User: One residue stands out on this target: an arginine in a strand, with mostly nonpolar neighbours. Here are the sequences I'm starting from.
Target, a gamma carbonic anhydrase family protein from Herbaspirillum: MTITSKAYSKPRQPGSDEQATVAKNATICGDVQLDPSCRVLARAVLRGEGARVVIGAGTTVQSDTVLHADPGFPLHVERNVTIGHGAILVGCTIREGTQVGMQTVIETGVVVGRNCVITPGAYLKKGRVFPDNSLIVGAPAQVMRTLKPAPAVHHPQTAAAHPPRGLEAALC
Binder, the 68-residue starting design: SRRREFERFLRQFIRELRDFFRYLREHFPDFDDAELRRLLRRIRPHFLRAFRRSFPRFFARLRRARAR

Folding the sequences together gives this model.
């Protein structure tokens, strides 16, 4: 693995073992700030050339992604976001808790609200703003519905099933 | 080999799509089966276009990393 730039930033809050986990074959160049608790997986490319890329706490940048800031349009991914395999993000803001589906393309100036789900293969057009709690679908993407928690009647959706996690790094 | 890497890439692609729909079903139980099937039909062409675009790029990068 070769990193073309030594510019990826030091841990935001250096502790003994708290550092961002960055795959050896990921590329980080330019002005990139990684929270120590975030993960950057295999072959991801983060380019803070022209403006800053900021990746928040607990966020996972999955394999084969491209995150690129444009001049005047910093790229900011807030905490607890998942950027799905092969997604391409350009100069956008992704609010806390959102899941970006695999192979999604997000263009400059887009703002995606908190706790959204973007379906695989979506295309989010330049400058669009998507409200919190939205299911965002298609190319070009539209809000299909508002996402809401399980009904007040208690049922064990979180106890009954869990999405698979952590498999991205194992495929390298 | 190119064939082996294609198969790995394809399996990962399909697995991720299956996992996505499982996630929706488990976390948003008000999606009924008809709605999920309709959603799949709606996203499938965009997902397939993404696959066709991404594998050649992935494989080209893999070949360069293995050249020595």
């Amino acid at each position: 693995m070769t990193i073309t730039s030594k510019a990826y930033s030091k841990p935001r809050q250096p502790g003994s073992d708290e550092q961002a986990t960055v795959a050896k074959n990921a590329t980080i160049c330019g002005d990139v700030q990684l929270d120590p608790s975030c993960r950057v997986l295999a072959r991801a490319v983060l380019r803070g050339e022209g403006a800053r890329v900021v990746i928040g706490a607990g966020t996972t940048v999955q394999s084969d992604t491209v995150l690129h800031a444009d001049p005047g349009f910093p790229l900011h991914v807030e905490r607890n976001v998942t950027i799905g395999h092969g997604a391409i993000l350009v100069g956008c803001t992704i609010r806390e808790g959102t899941q970006v589906g695999m192979q999604t393309v997000i263009e400059t100036g887009v703002v995606v609200g908190r706790n959204c789900v973007i379906t695989p293969g979506a295309y989010l057009k330049k400058g669009r703003v998507f409200p919190d709690n939205s299911l965002i679908v298609g190319a070009p993407a539209q809000v299909m519905r508002t996402l809401k928690p399980a009904p007040a009647v208690h049922h064990p959706q979180t106890a009954a099933a869990h999405p698979p996690r952590g498999l991205e790094a194992a495929l390298c | 080999s190119r064939r082996r890497e294609f198969e790995r890439f394809l399996r990962q692609f399909i697995r991720e799509l299956r996992d996505f729909f499982r996630y929706l079903r488990e976390h948003f139980p008000d999606f009924d089966d008809a709605e999920l099937r309709r959603l799949l039909r709606r996203i499938r062409p965009h997902f397939l276009r993404a696959f066709r675009r991404s594998f050649p790029r992935f494989f080209a990068r893999l070949r360069r990393a293995r050249a020595r």

Reply: That arginine is target R145. In the modelled complex, binder D30, in the loop between two helices, and E35, on helix 2, both form salt bridges with it. Binder F28 and F31 cover nonpolar residues nearby, including target V117, L135 and L147. Farther along, the binder meets target H85, M102, Q103 and P120. All of this, structures and outcomes alike, is computed; no assay stands behind it, and whether any design really binds is unknown. "The baseline" means the best design so far.

User: Consider R to A at position 15, D to E at 30, H to R at 46 and A to V at 50. R15 has no steady target contact, D30 pairs with R145, H46 sits against G121, G138 and A139, and A50 against Q103. Categorise this variant: affinity-enhancing, affinity-reducing or affinity-neutral?

Reply: Affinity-reducing, by a large predicted margin. The model finds no placement it trusts, so there are no new contacts to read. A bulky, charged R at 46 may suit small G138 and A139 poorly, but the four substitutions can't be separated. The starting design remains the baseline.

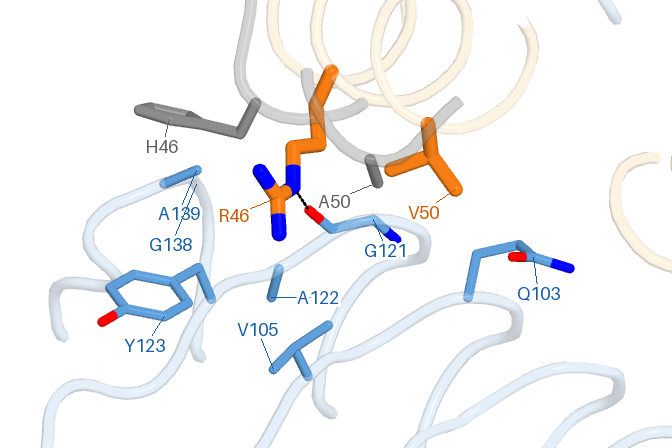
Close-up of H to R at position 46 and A to V at position 50 near target Q103, G121, G138 and A139, with the old side chains gray, the new ones orange and the target's residues blue. These views use one predicted model apiece and draw its polar contacts as dashes; the discussion ignores those that don't recur across predictions.

User: Now F to R at position 13, on helix 1, with R to N at 61, on helix 2. F13 packs against M102 and Q103; R61 has a salt bridge with D64. Does this render the binder less effective at binding the target?

Reply: No, it is predicted to be more effective. R13 keeps M102 and adds a hydrogen bond to Q103, while N61 only grazes R43. The likely gain is at 13, since R can hydrogen-bond to polar Q103 and F cannot, though the pair was tried together. Both substitutions join the baseline.

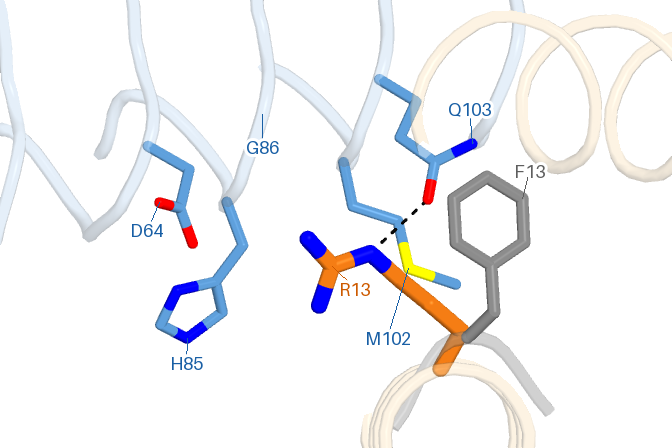
Close-up of F to R at position 13 near target H85, M102 and Q103.

User: Next, R to P at position 13, R to M at 18, F to Y at 20 and R to I at 57. R18 grazes A161 and P163, F20 packs against V117, T119 and P120, and R57 hydrogen-bonds to the backbone of D64 and G86. If this variant were built, would it beat the baseline?

Reply: Probably not; the predictions put it far short. P13 merely grazes M102, and Y20 leaves its old patch to hydrogen-bond to the backbone of V100 and G101. M18 gains P163 and L167, but I57 has no steady contact. Its nonpolar side chain can't replace R57's hydrogen bonds, which may be part of the loss. The baseline is unchanged.

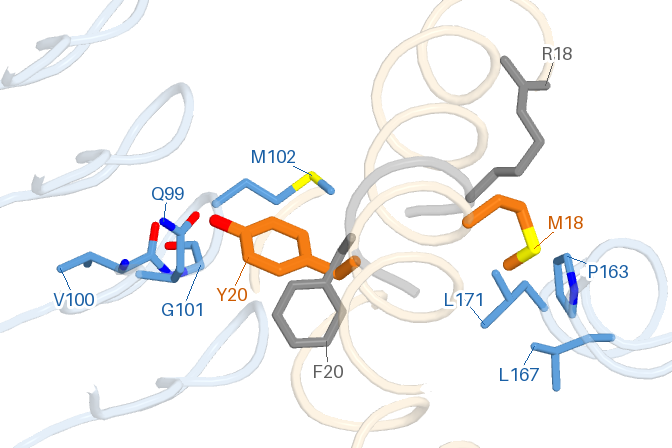
Close-up of F to Y at position 20 and R to M at position 18 near target V100, G101, M102, P163 and L167.

User: Then R to W at position 13, E to N at 16, F to T at 20 and F to W at 28. E16 packs against H85 and M102 and hydrogen-bonds to H85; F28 covers V117, L147, K148 and P149. I'd be obliged if you could tell me whether this improves affinity.

Reply: No, predicted affinity drops sharply. The pose shifts. W13 packs against M102 and P120, N16 keeps only M102, and W28 moves to L135 and R145. T20 just grazes Q99 and V117; it is probably too small and polar to fill F20's nonpolar patch. None of the four is kept.

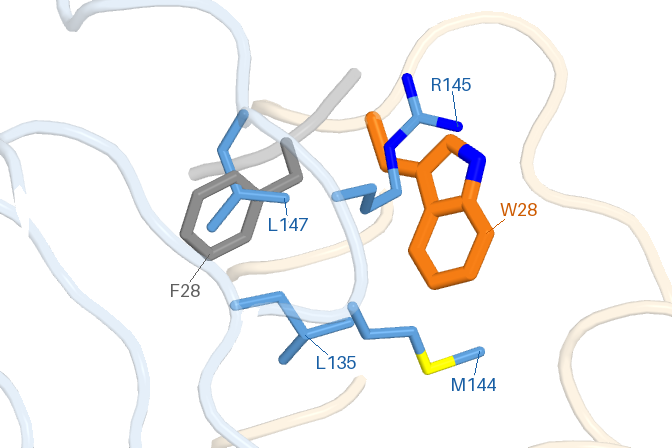
Close-up of F to W at position 28 near target L135, M144, R145 and L147, with the old binder laid onto the new pose.

User: Tell me what R to P at position 49, S to R at 54 and F to M at 58 do to affinity. All are on helix 2: R49 grazes A139, S54 grazes Q103, and F58 packs against D64.

Reply: They lower it, by a large predicted margin. None of the three new residues holds a steady contact, and E16 loses its hydrogen bond to H85. P inside a helix tends to disrupt it, which may contribute, though the set can't be split. The baseline stays put.

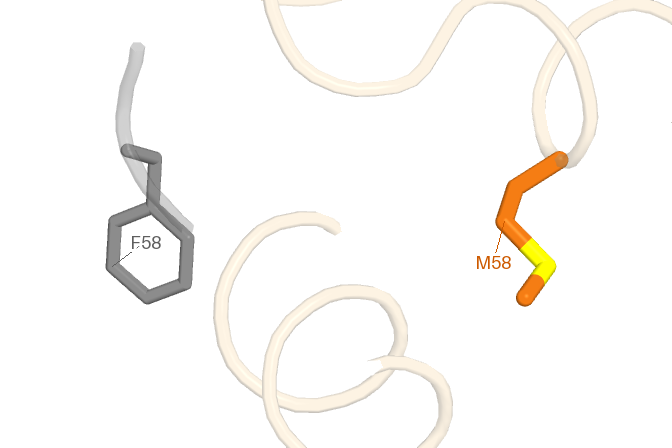
Close-up of F to M at position 58, with the old binder laid onto the new pose and no target residue near enough to be drawn.

User: What about R to E at position 18, E to R at 26, F to Y at 28 and I to V at 43? E26 grazes A150 and Q157, and I43 packs against T119 and P120. Would this variant bind the target less well than the baseline?

Reply: Yes, less well, according to the predictions. Y28 and V43 keep their predecessors' contacts, while E18 and R26 have no steady ones. The pose shifts, and L17 loses M102 as L24 gains V117. These contacts don't clearly explain the result. The baseline carries on without these substitutions.

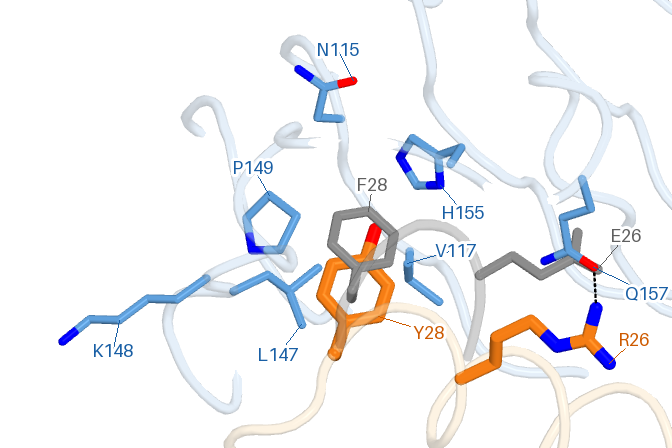
Close-up of F to Y at position 28 and E to R at position 26 near target V117, L147, K148, P149 and Q157.

User: Take H to M at position 27, at the end of helix 1, and L to W at 36. H27 shares a backbone-to-backbone hydrogen bond with A150; L36 grazes P164. Affinity-enhancing, affinity-reducing or affinity-neutral?

Reply: Affinity-reducing, and the predicted loss is large. With no reliable pose, there are no contacts to show which substitution matters or why. The baseline keeps H27 and L36.

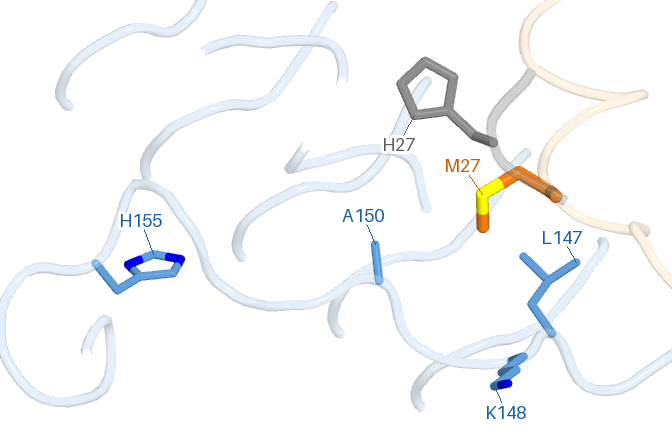
Close-up of H to M at position 27 near target L147, K148 and A150.

User: Now D to G at position 30 and R to E at 68. D30 has its salt bridge with R145, and R68 touches nothing steadily. Is the binder less effective this way?

Reply: No; the predictions make it about equally effective. G30 only grazes R145, and E68 still has no steady contact. E35 keeps its own salt bridge with R145, which may be why losing D30's charge costs so little. Neither substitution is carried forward.

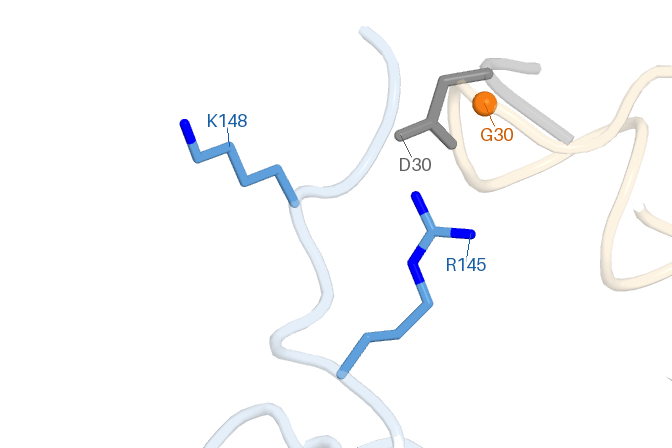
Close-up of D to G at position 30 near target R145 and K148.

User: Suppose Y becomes W at position 23, H becomes Q at 46 and R becomes E at 68. Y23 packs against Q99, and H46 against G138 and A139. Would that variant, if built, beat the baseline?

Reply: Most likely yes, on these predictions. W23 reaches V117 and A161 as well as Q99, Q46 keeps G138, and E68 grazes M1. The pose shifts: R57 gains V66 and F47 gains P120, but E16 loses H85. The larger aromatic surface of W probably helps, though it wasn't tested alone. All three substitutions enter the baseline.

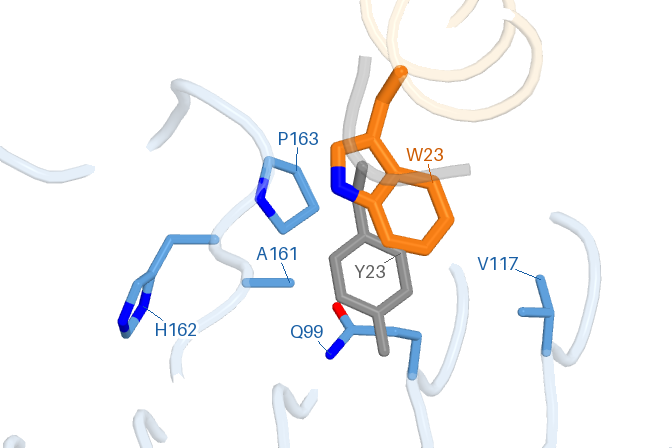
Close-up of Y to W at position 23 near target Q99, V117, A161 and P163.

User: From there, F to I at position 28, E to D at 35 and R to W at 57. F28 covers V117, L147, K148 and P149, E35 pairs with R145, and R57 hydrogen-bonds to the backbone of D64 and G86 while packing against V66 and I88. Does affinity improve?

Reply: No, it is predicted to drop a long way. The model can't settle on a pose, so the cause stays open. One candidate is 57, where W would struggle to replace both of R's hydrogen bonds. The baseline holds.

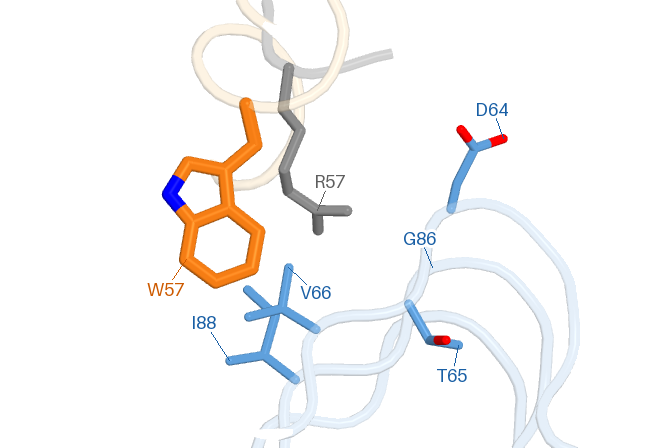
Close-up of R to W at position 57 near target D64, V66, G86 and I88, with the variant laid onto the earlier design's pose.

User: And D to W at position 19, F to D at 31 and Q to M at 46? D19 grazes P164, F31 packs against L135, R145 and L147, and Q46 against G138. What does this do to affinity?

Reply: It lowers it, with a large predicted loss. M46 keeps G138, but W19 and D31 have no steady contact. The pose shifts, giving new salt bridges from E5 to R43 and R13 to D64, while H27 loses its bond with A150. Small, charged D probably can't cover L135 and L147 as F does. The baseline is unaltered.

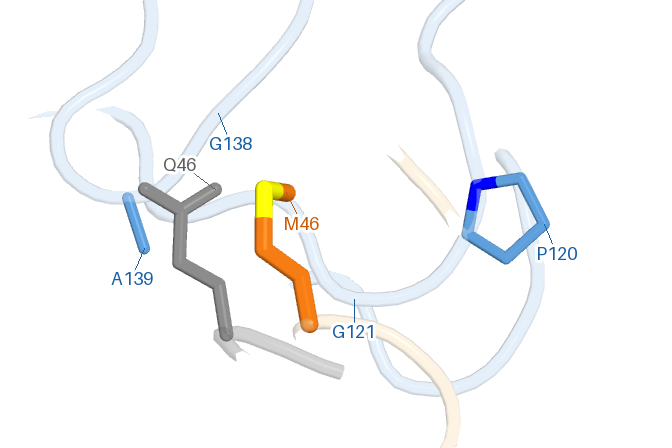
Close-up of Q to M at position 46 near target P120, G121, G138 and A139.

User: Try E to L at position 16, F to S at 31, R to K at 42 and F to M at 58. E16 packs against M102, R42 against V137, and F58 against D64, G86 and Q103. Would it bind less well than the baseline?

Reply: No, about as well, by prediction. L16 and K42 keep their predecessors' contacts, M58 keeps only D64, and S31 hydrogen-bonds to R145. In a shifted pose, F28 trades V117 for L135 and R145, and R13 pairs with D64. These gains may offset the losses. The baseline takes on none of the four.

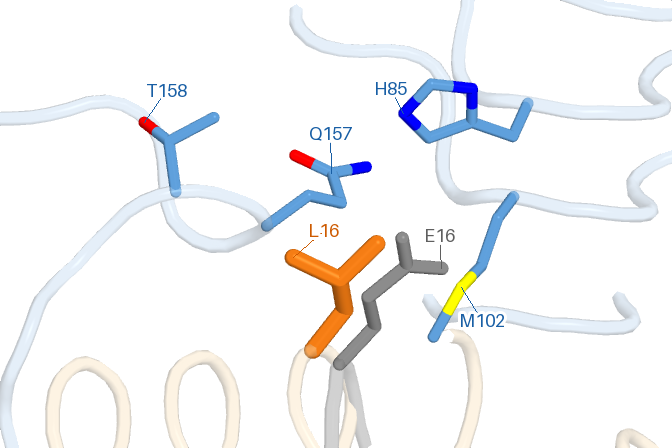
Close-up of E to L at position 16 near target H85, M102, Q157 and T158, with the old binder laid onto the new pose.

User: Here are D to R at position 19, H to R at 27, F to Y at 28 and S to Q at 54. H27 has its backbone bond with A150, F28 covers V117, L147, K148 and P149, and S54 has no steady contact. How would you categorise the set: enhancing, reducing or neutral?

Reply: Affinity-enhancing, as predicted. R27 keeps the backbone bond, adds a side-chain hydrogen bond to A150's backbone and packs against P149. Q54 hydrogen-bonds to Q103's backbone, Y28 keeps F28's contacts, and R19 grazes P164 to L167. The longer polar side chains at 27 and 54 probably help by reaching new partners. All four are carried forward.

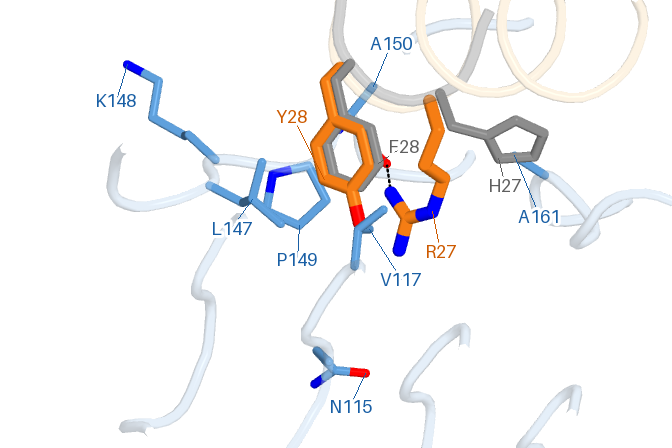
Close-up of F to Y at position 28 and H to R at position 27 near target V117, L147, K148, P149 and A150.

User: On that baseline, E to A at position 26 and I to V at 43. E26 grazes A150 and H154; I43 packs against T119 and P120. Is the binder less effective?

Reply: No; it is modelled as equally effective, near enough. A26 grazes A159 instead, and V43 keeps both of I43's contacts. V is nonpolar like I and only slightly smaller, which fits the steady result. The baseline retains E26 and I43.

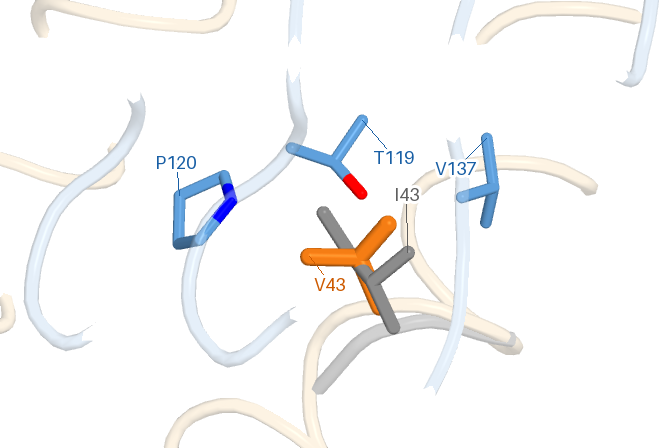
Close-up of I to V at position 43 near target T119, P120 and V137.

User: Next, W to Y at position 23, E to D at 35, Q to S at 54 and N to Y at 61. W23 packs against Q99, V117, P163 and P164, E35 pairs with R145, Q54 holds Q103, and N61 packs against R43 and hydrogen-bonds to D64. Would this beat the baseline?

Reply: Probably not; it is predicted to fall short. Y23 keeps only Q99, S54 still hydrogen-bonds to Q103, and Y61 keeps R43 but not D64. D35 just grazes R145, and in the shifted pose D30 loses its salt bridge too. D is shorter than E, so weaker pairing with R145 may contribute. The baseline stands.

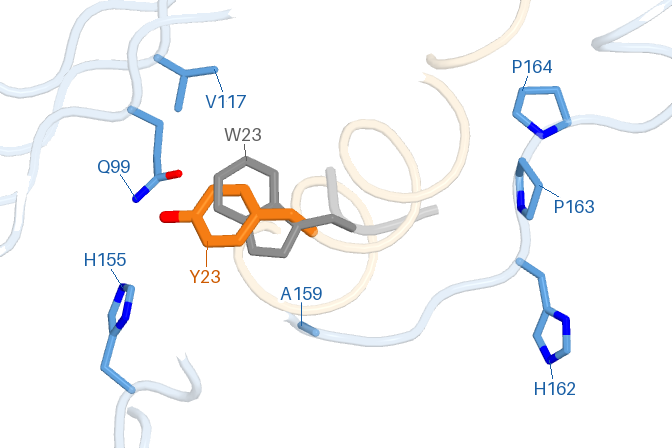
Close-up of W to Y at position 23 near target Q99, V117, P163 and P164.

User: What of Q to E at position 12, P to R at 45 and R to A at 64? None of the three old residues has a steady target contact. Does affinity improve?

Reply: No, the predictions have it dropping. The new residues touch nothing steadily either, yet the pose shifts: R27 loses its backbone bond with A150, and Y28 loses V117 and K148. The contacts don't show why such distant substitutions would do this. The baseline is kept.

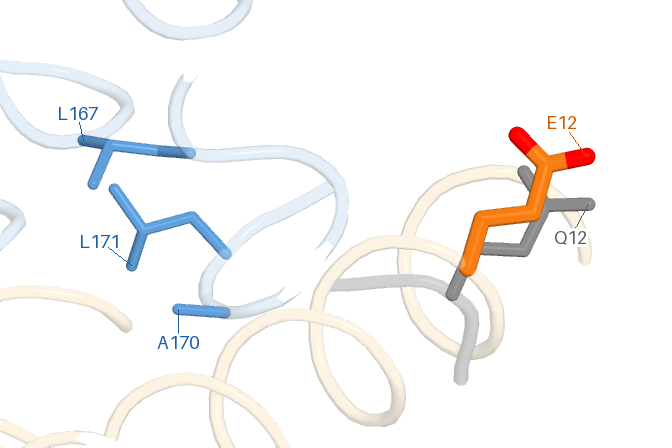
Close-up of Q to E at position 12 near target L167, A170 and L171.

User: Which design is best overall, then?

Reply: The one carrying R13, R19, W23, R27, Y28, Q46, Q54, N61 and E68, predicted to be far better than the start.
Best design: SRRREFERFLRQRIRELRRFFRWLRERYPDFDDAELRRLLRRIRPQFLRAFRRQFPRFFANLRRARAE

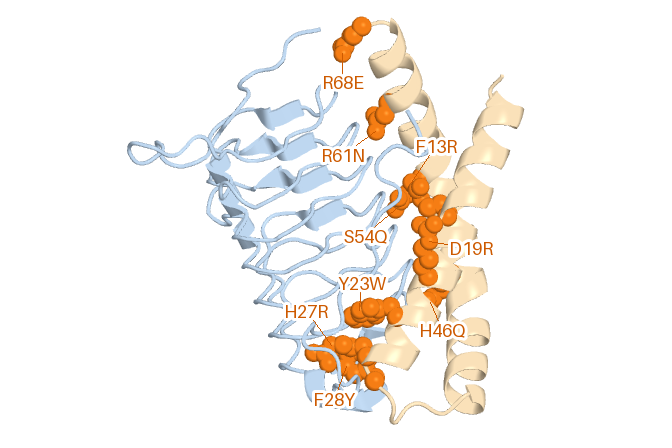
The whole final complex, target pale blue and binder pale orange, with the side chains that differ from the start as orange spheres.

User: So what does this target want from a binder?

Reply: The predictions favor an acid for R145, best placed as E at 35: both variants with D there do worse, though in company. D30 looks less essential. Around the arginine they favor aromatic cover, with F or Y at 28 and F at 31, where S is tolerated in one mixed set. F at 20 suits V117, T119 and P120, and W at 23 spreads over Q99, V117 and the nearby prolines. At 43, I or V serves.

Elsewhere, polar reach matters. R at 13 and Q at 54 address Q103, R at 27 addresses A150's backbone, and R at 57 addresses the backbone of D64 and G86. N at 61 can meet D64, and uncharged Q sits well at 46 beside G138.

Avoid nonpolar replacements for R57, small or polar ones for F20, and P within the helices. Each of these appears only in variants with large predicted losses, but always alongside other substitutions, so treat them as strong suspicions, not proof.